# Designing a minibinder for a Roseibium thermonuclease family protein

The target is a thermonuclease family protein from an uncultured Roseibium species.

Target sequence: MWTTEPVRVDRKNQKLPRAPDRRLSEPFPDHIYIPKSVRVSDSATFQVDDDIFRLAFLDPVPPQKVCKTVEGRRWSCGLRARTNLRAMIAGKQIKCRHTGQTEQGVRLVNCEVHFGATLAEDLLRSGSAIIKPDAPAELTKAATVGVETRAGIWGDAEFLNANAGGGP

Starting binder: NKKKKLIEKFVKLLIAAGFSEEEAEDIYKDLMEFYEEEEDISEKEFINFLLNLFKLLMKDKNKDKGEEVDEEVIEYIFKKYIVN

A model of the two together, with the target as the first chain:
Amino acid sequence: MWTTEPVRVDRKNQKLPRAPDRRLSEPFPDHIYIPKSVRVSDSATFQVDDDIFRLAFLDPVPPQKVCKTVEGRRWSCGLRARTNLRAMIAGKQIKCRHTGQTEQGVRLVNCEVHFGATLAEDLLRSGSAIIKPDAPAELTKAATVGVETRAGIWGDAEFLNANAGGGP
Amino acid sequence: NKKKKLIEKFVKLLIAAGFSEEEAEDIYKDLMEFYEEEEDISEKEFINFLLNLFKLLMKDKNKDKGEEVDEEVIEYIFKKYIVN
């Protein structure tokens, strides 16, 4: 069960160049309780009741994706990416901000998991999702960590070379 | 129940298709966790998931051997072993 309320947010960063604490207006004002039985269809998409949510600026790892270690062992990296998202949200109350909606009615969200960390950042850092080109800088930084540490999907050398430009 | 039995058949299919026991064990664990977490997935959706996973696994394995296997043959083998 979760509640969404209309949020009127003044962009106070224009009036205050640097606010040490965020003002009473929270960046993640929508509190969503995620049941333990939450349906997570892929590493960026989950459903609570009739509402389908997708993490903004991410493409999911397809759940059927297969990765290969440097030793040639195959593993279901898509299922593990999905499990990572589920482990982060199932049975928890998460704080989100709705940022838009797709034409199919999927709600685009950005969600906080812990102080200073969002779901999207943690997924990117662990190589469990793919960043979109128009993502903001903090997501780009998290994605770079995932690539540089060969996390998750980036541990597959063929995938890394094809998608991260391991050298022209 | 029915989906768990499908996973067990799928793992046996992987072994019969020449995947290592280590690979099959890892995939089994991931599928069991997926099944336990996705109580609402229909049997039809789950079978289709397994089929697509099998196709990708076979494609990678055949590429390593320099072999081409028609996707229709892979699909036939899966359906004969899993759905039947």
């Amino acid at each position: 069960m979760w509640t969404t309320e209309p949020v009127r947010v003044d962009r106070k960063n224009q009036k205050l160049p640097r606010a040490p604490d965020r003002r009473l207006s929270e960046p993640f004002p929508d509190h969503i309780y995620i049941p333990k039985s939450v349906r997570v269809s892929d590493s960026a998409t989950f459903q609570v009741d009739d509402d389908i949510f997708r993490l903004a600026f991410l493409d999911p790892v397809p759940p059927q994706k297969v990765c290969k270690t440097v030793e040639g062992r195959r593993w279901s990296c898509g299922l593990r990416a999905r499990t990572n998202l589920r482990a982060m949200i199932a049975g928890k109350q998460i704080k989100c901000r709705h940022t838009g909606q797709t034409e199919q009615g999927v709600r685009l969200v950005n969600c906080e998991v812990h102080f200073g960390a969002t779901l999207a950042e943690d997924l990117l850092r662990s190589g469990s999702a793919i960043i979109k080109p128009d993502a903001p800088a903090e997501l780009t930084k998290a994605a770079t960590v995932g690539v540089e540490t060969r996390a998750g999907i980036w541990g597959d050398a063929e995938f890394l070379n094809a998608n991260a430009g391991g050298g022209p | 129940n029915k989906k768990k039995k499908l996973i067990e058949k799928f793992v046996k299919l992987l072994i019969a298709a020449g995947f290592s026991e280590e690979e099959a064990e890892d995939i089994y664990k991931d599928l069991m966790e997926f099944y336990e977490e996705e109580e609402d997935i229909s049997e039809k959706e789950f079978i289709n998931f397994l089929l697509n996973l099998f196709k990708l696994l076979m494609k990678d394995k055949n590429k390593d051997k320099g072999e081409e296997v028609d996707e229709e043959v892979i699909e036939y083998i899966f359906k004969k072993y899993i759905v039947n």

All structures and binding effects here are model predictions, and experiments might show something different.

## The contacts around the target's Arg73, Arg74 and Leu79

The first variant combines Asp30→Arg and Asp60→Glu in the binder. Asp30 forms a salt bridge with the target's Arg80, hydrogen-bonds to Ser76 and rests against Leu79, while Asp60 pairs with the target's Lys68 and Arg74. The combination is predicted to impair binding severely. The model finds no reliable placement for the binder. Setting a positive charge opposite Arg80 is a plausible cause, though the longer acid at 60 may contribute.

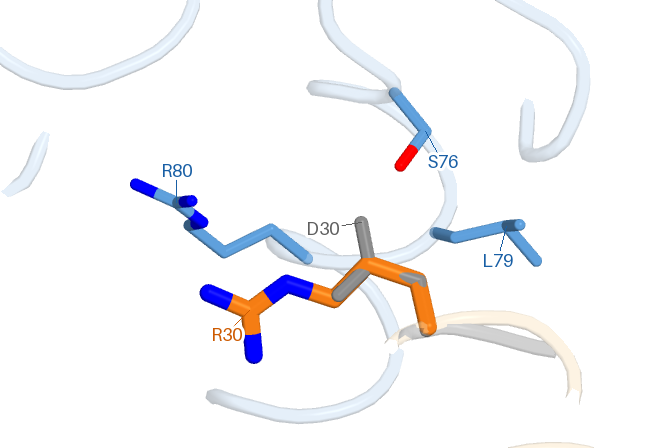
Asp30→Arg beside the target's Ser76, Leu79 and Arg80, with the old side chain in gray, the new one in orange and target residues in blue. These views use one predicted model apiece and draw its polar contacts as dashes; the text goes by what most predictions agree on, which may be fewer bonds.

Back on the starting design, Glu22→Gly comes with Phe34→Ile. Glu22 has a salt bridge to the target's Arg73, and Phe34 lies against its Leu79 and Arg82. This variant is less likely to bind, by the model. Gly22 offers Arg73 only a backbone hydrogen bond, and Ile34 reaches Arg82 and Thr83 but leaves Leu79. The binder's Glu37 also loses its bridge to Arg82, so weaker charge pairing and poorer packing may both matter.

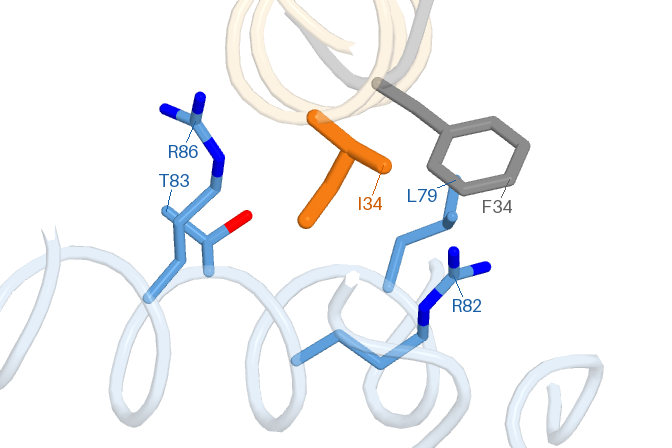
Phe34→Ile with the target's Leu79, Arg82, Thr83 and Arg86.

Glu22→Ile again replaces that partner of Arg73, alongside Asn52→Asp at a residue that touches the target's Gln64. Together they are expected to hurt. The binder sits differently, with Ile22 making no lasting contact and Asp52 now bridging to Arg73. Moving an acid may have favored another arrangement on this basic surface.

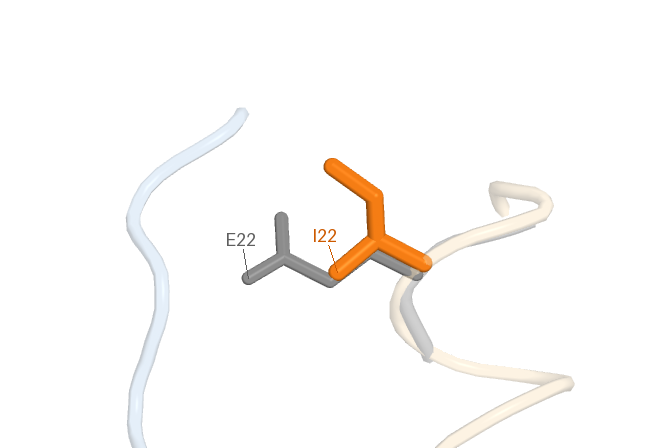
Glu22→Ile with the old binder laid onto the new pose, and no target residue near enough to draw.

## The binder's second helix and the target's Arg82 and Thr83

Glu33→Gln removes the charge from a binder residue that only grazes the target's Thr83. The substitution is predicted to improve binding, and this variant becomes the running best. Gln33 grazes Thr83 just as lightly, so the contacts do not explain the gain.

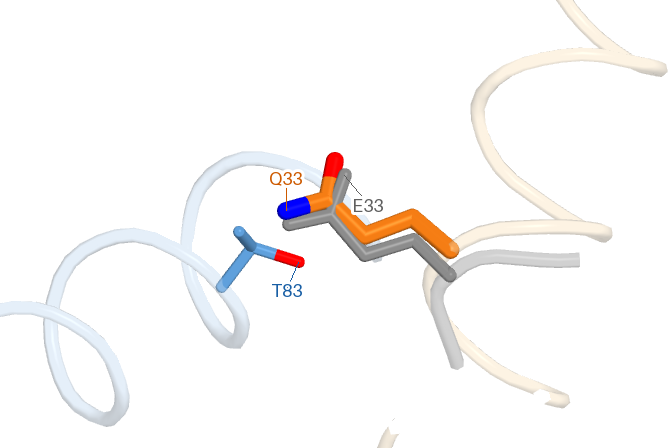
Glu33→Gln next to the target's Thr83.

Phe34→Gln replaces the ring lying against Leu79 and Arg82, and Asp64→Phe replaces an acid paired with the target's Lys68 and Arg74. The pair is predicted to destabilize the complex greatly. Gln34 still touches Leu79 and hydrogen-bonds to Arg82, but Phe64 finds no steady partner. Elsewhere in the binder, Glu37 loses its bridge to Arg82, Glu38 stops resting against that arginine, and Leu57 leaves Arg74, while Lys61 sits near Arg74's like charge. Disturbing both arginine sites probably accounts for the large loss.

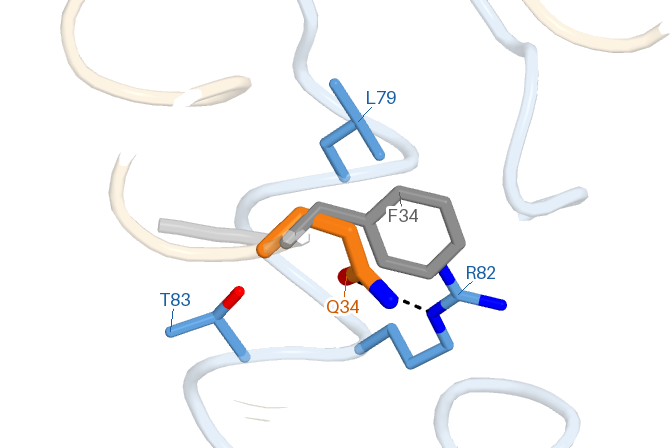
Phe34→Gln among the target's Leu79, Arg82 and Thr83.

Phe34→Ala, made alone, tests that ring's contact with Leu79 and Arg82 directly. It is predicted to be harmful. Ala34 makes only a backbone hydrogen bond to Arg82. The binder's Tyr35 picks up Leu79 and Glu38 gains a bridge to the target's Arg86, but Glu37 loses its Arg82 bridge, and both glutamates lose close packing. The ring seems to cover Leu79 while holding Arg82 where the neighboring acids can use it.

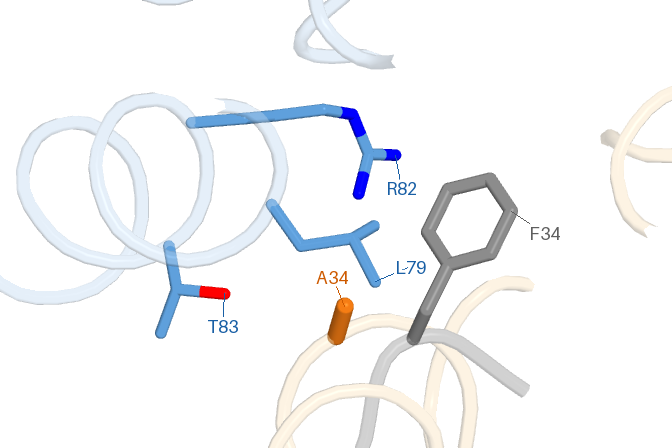
Phe34→Ala with the target's Leu79, Arg82 and Thr83.

Gln33→Ser shortens the binder side chain that brushes Thr83. By the model, the result is far less likely to bind. Ser33 still brushes Thr83, but the binder's Glu37 and Glu38 lose contacts with Arg82, and its Phe49 leaves the target's Pro63. Serine is a poorer helix former than glutamine or glutamate, which might unsettle this stretch, though its own contact offers no explanation.

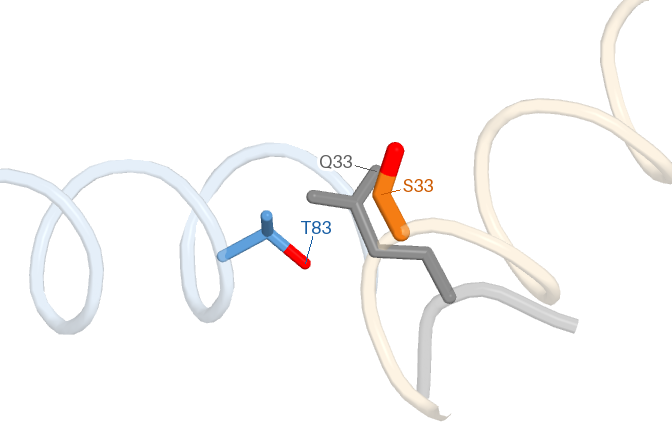
Gln33→Ser beside the target's Thr83.

## The flanks of the target's Arg74 and Leu79

Phe19→Leu and Lys61→Leu change binder residues around the target's Arg74. In the running best, Phe19 leans on this arginine and Lys61 makes only glancing contact. The pair is expected to help, and both substitutions are carried forward. Leu19 now skims Arg74 while Leu61 settles against it. Replacing a positive neighbor with a hydrophobic one plausibly suits the arginine's charge and its carbon stem, although neither substitution is tested alone.

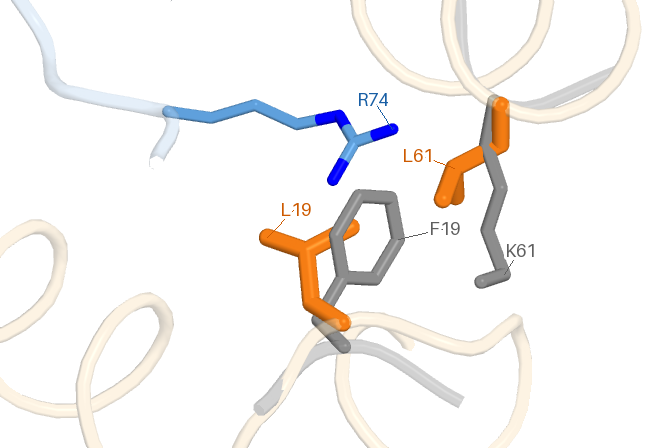
Phe19→Leu and Lys61→Leu around the target's Arg74.

Leu31→Val trims a binder residue nestled against the target's Leu79. The change is predicted to be harmless but brings no gain, so Leu31 stays. Val31 hardly reaches Leu79. The binder's Phe34 and Phe49 may already cover that leucine well enough.

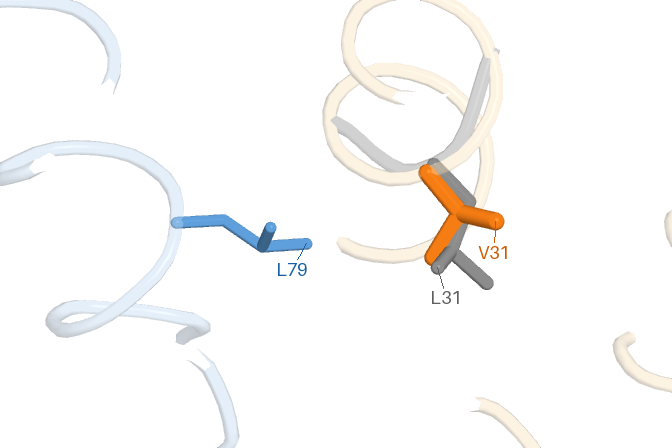
Leu31→Val next to the target's Leu79.

## The target's Arg82 and Arg86

Glu37→Asp shortens the binder acid that bridges to Arg82 and lies along Arg86. Predicted binding is essentially unchanged, and the running best keeps Glu37. Asp37 forms salt bridges with both arginines, stays against Arg86 and adds a backbone hydrogen bond to it. Either acid seems able to serve here.

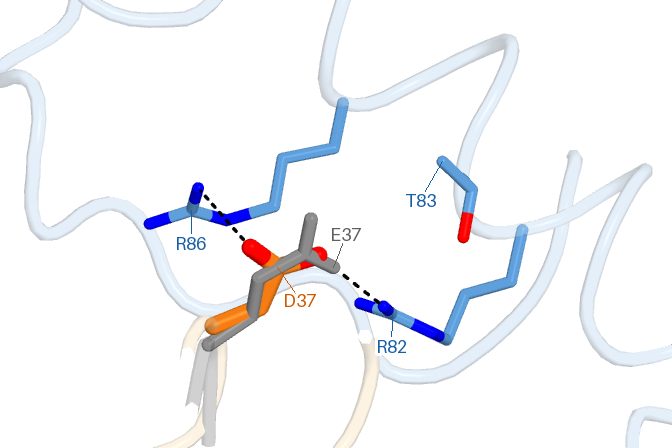
Glu37→Asp with the target's Arg82, Thr83 and Arg86.

Glu37→Phe puts an aromatic ring in place of the same partner of Arg82 and Arg86. This is expected to hurt a great deal. Phe37 rests against Arg86 and makes a backbone hydrogen bond to it, and the binder's Glu38 gains a bridge to Arg86, but position 37 can no longer pair with Arg82. Set beside the aspartate result, this suggests that negative charge matters more here than length.

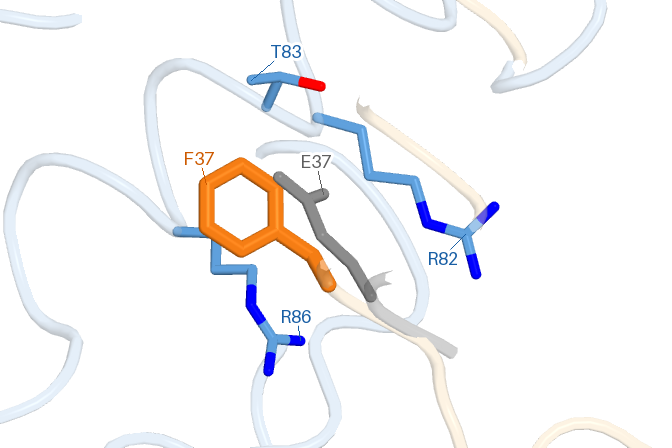
Glu37→Phe with the target's Arg82, Thr83 and Arg86.

## Along the binder's second and third helices

Phe34→Tyr adds a hydroxyl to the ring against Leu79 and Arg82, while Asp60→Ser replaces an acid bridging to the target's Lys68 and Arg74. The combination is predicted to stabilize the complex and becomes the running best. Tyr34 keeps the ring's contacts. Ser60 fits against Arg74 and hydrogen-bonds to it, with the backbone also taking part. Because the binder's Asp64 still pairs with Lys68 and Arg74, a charge at 60 may be dispensable, but either substitution could be behind the gain.

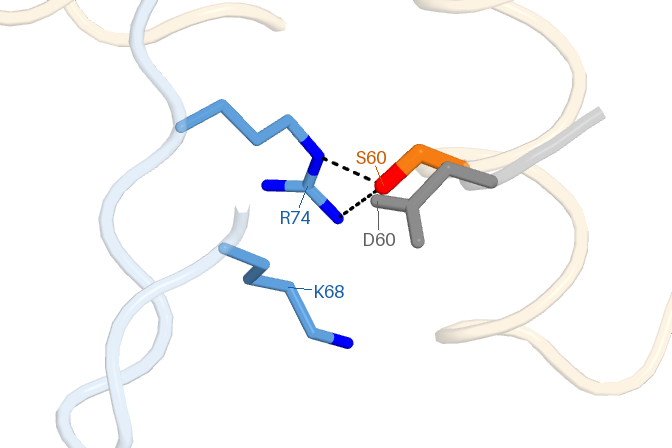
Asp60→Ser beside the target's Lys68 and Arg74.

Asp26→Trp replaces a binder acid paired with the target's Arg73, and Ser60→Tyr enlarges the residue hydrogen-bonded to Arg74. Together they are predicted to impair binding. Trp26 only skims the target's Arg80. Tyr60 spreads across its Val66, Lys68, Arg74 and Glu158 and hydrogen-bonds to its Asp156, while the binder's Asp30 regains a hydrogen bond to Ser76. The broader contact apparently fails to repay the lost Arg73 bridge and Arg74 hydrogen bonds.

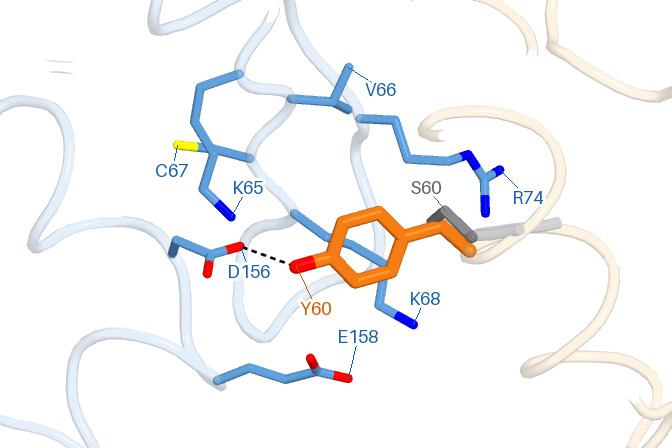
Ser60→Tyr among the target's Lys65, Val66, Cys67, Lys68, Arg74, Asp156 and Glu158.

Tyr34→Pro removes the aromatic contact with Leu79 and Arg82, and Leu56→Val shortens a binder residue touching the target's Gln64. The model makes this variant less likely to bind. Val56 shifts to the target's Val66, and the binder's Leu53 takes up Gln64. Pro34 has no stable target contact, and Glu37 and Glu38 both lose their Arg82 bridges. Losing the aromatic ring, perhaps with proline distorting the helix, is the likelier cause, given the alanine result.

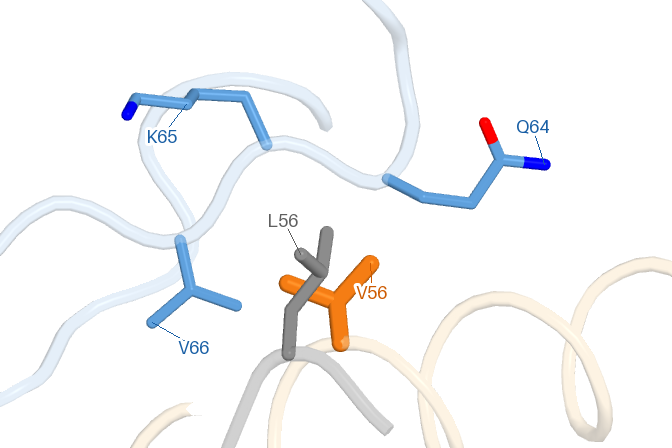
Leu56→Val with the target's Gln64, Lys65 and Val66.

Ile27→His alters a binder residue that lightly touches the target's Ser76, and Glu45→Trp alters one with no persistent target contact. The pair is predicted to be very harmful. His27 rests against the target's Trp75 and hydrogen-bonds to Ser76, while Trp45 remains unengaged. These contacts do not explain the loss, which might instead reflect disturbed packing within the binder.

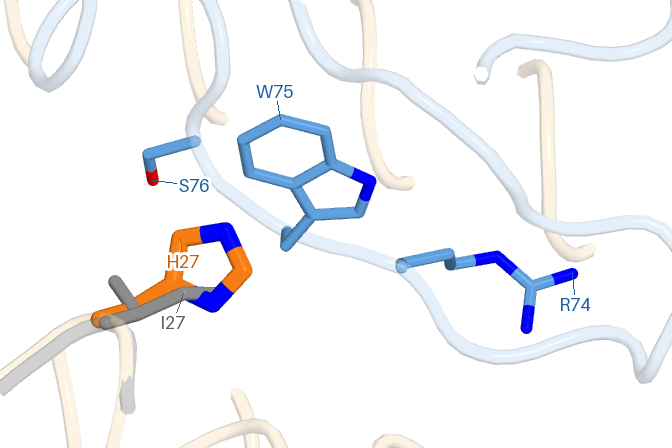
Ile27→His near the target's Arg74, Trp75 and Ser76.

Asn62→Leu changes a residue in the binder's third helix that has no regular contact with the target. It is expected to make little difference and is not kept. Leu62 also stays clear of the target, which probably explains the neutral result.

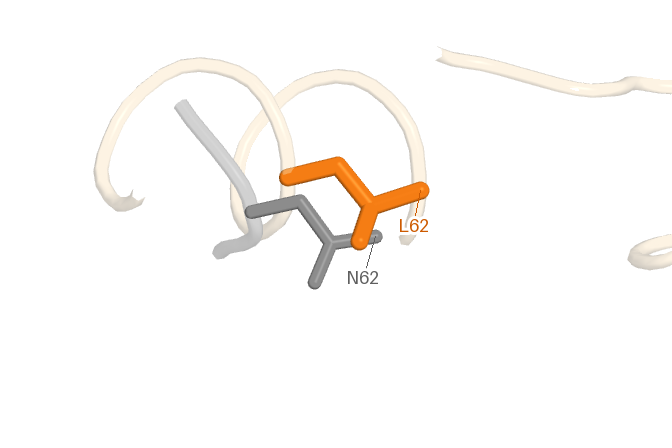
Asn62→Leu, with no target residue close enough to draw.

## What this target wants from a binder

The best design carries Phe19→Leu, Glu33→Gln, Phe34→Tyr, Asp60→Ser and Lys61→Leu. By the model, it is far more likely to bind than the starting design, and its interface is predicted with confidence.

Final binder: NKKKKLIEKFVKLLIAAGLSEEEAEDIYKDLMQYYEEEEDISEKEFINFLLNLFKLLMKSLNKDKGEEVDEEVIEYIFKKYIVN

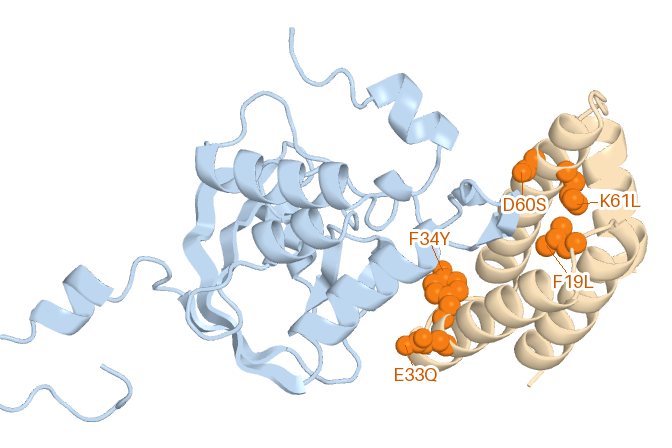
The whole final complex, with the target in pale blue, the binder in pale orange and the side chains that differ from the start as orange spheres.

The predictions favor acids facing the target's many basic residues. The binder's Glu23 and Asp26 meet Arg74 and Arg73, Asp30 meets Arg80, Glu37 and Glu38 serve the Arg82 and Arg86 patch, and Asp64 pairs with Lys68 and Arg74. Position 37 has the clearest evidence, accepting either acid but not phenylalanine. The binder's Lys63 supplies the opposite pairing, with the target's Glu158.

The model also favors an aromatic ring at binder position 34, against Leu79 and Arg82, and glutamine at 33. Leu31 and Phe49 add cover for Leu79, with valine tolerated at 31, while Asn52, Leu56 and Leu57 line the target's Gln64 and Val66 loop. Beside Arg74, the favored design has a small hydrogen-bonding serine at 60 and a leucine at 61, though each arrives with another substitution.

The predictions argue against a nonaromatic residue at 34, serine at 33, and trading arginine-bound acids for hydrophobic or positive side chains. New contacts alone are a poor guide, since several variants gain them and are still predicted to bind less well.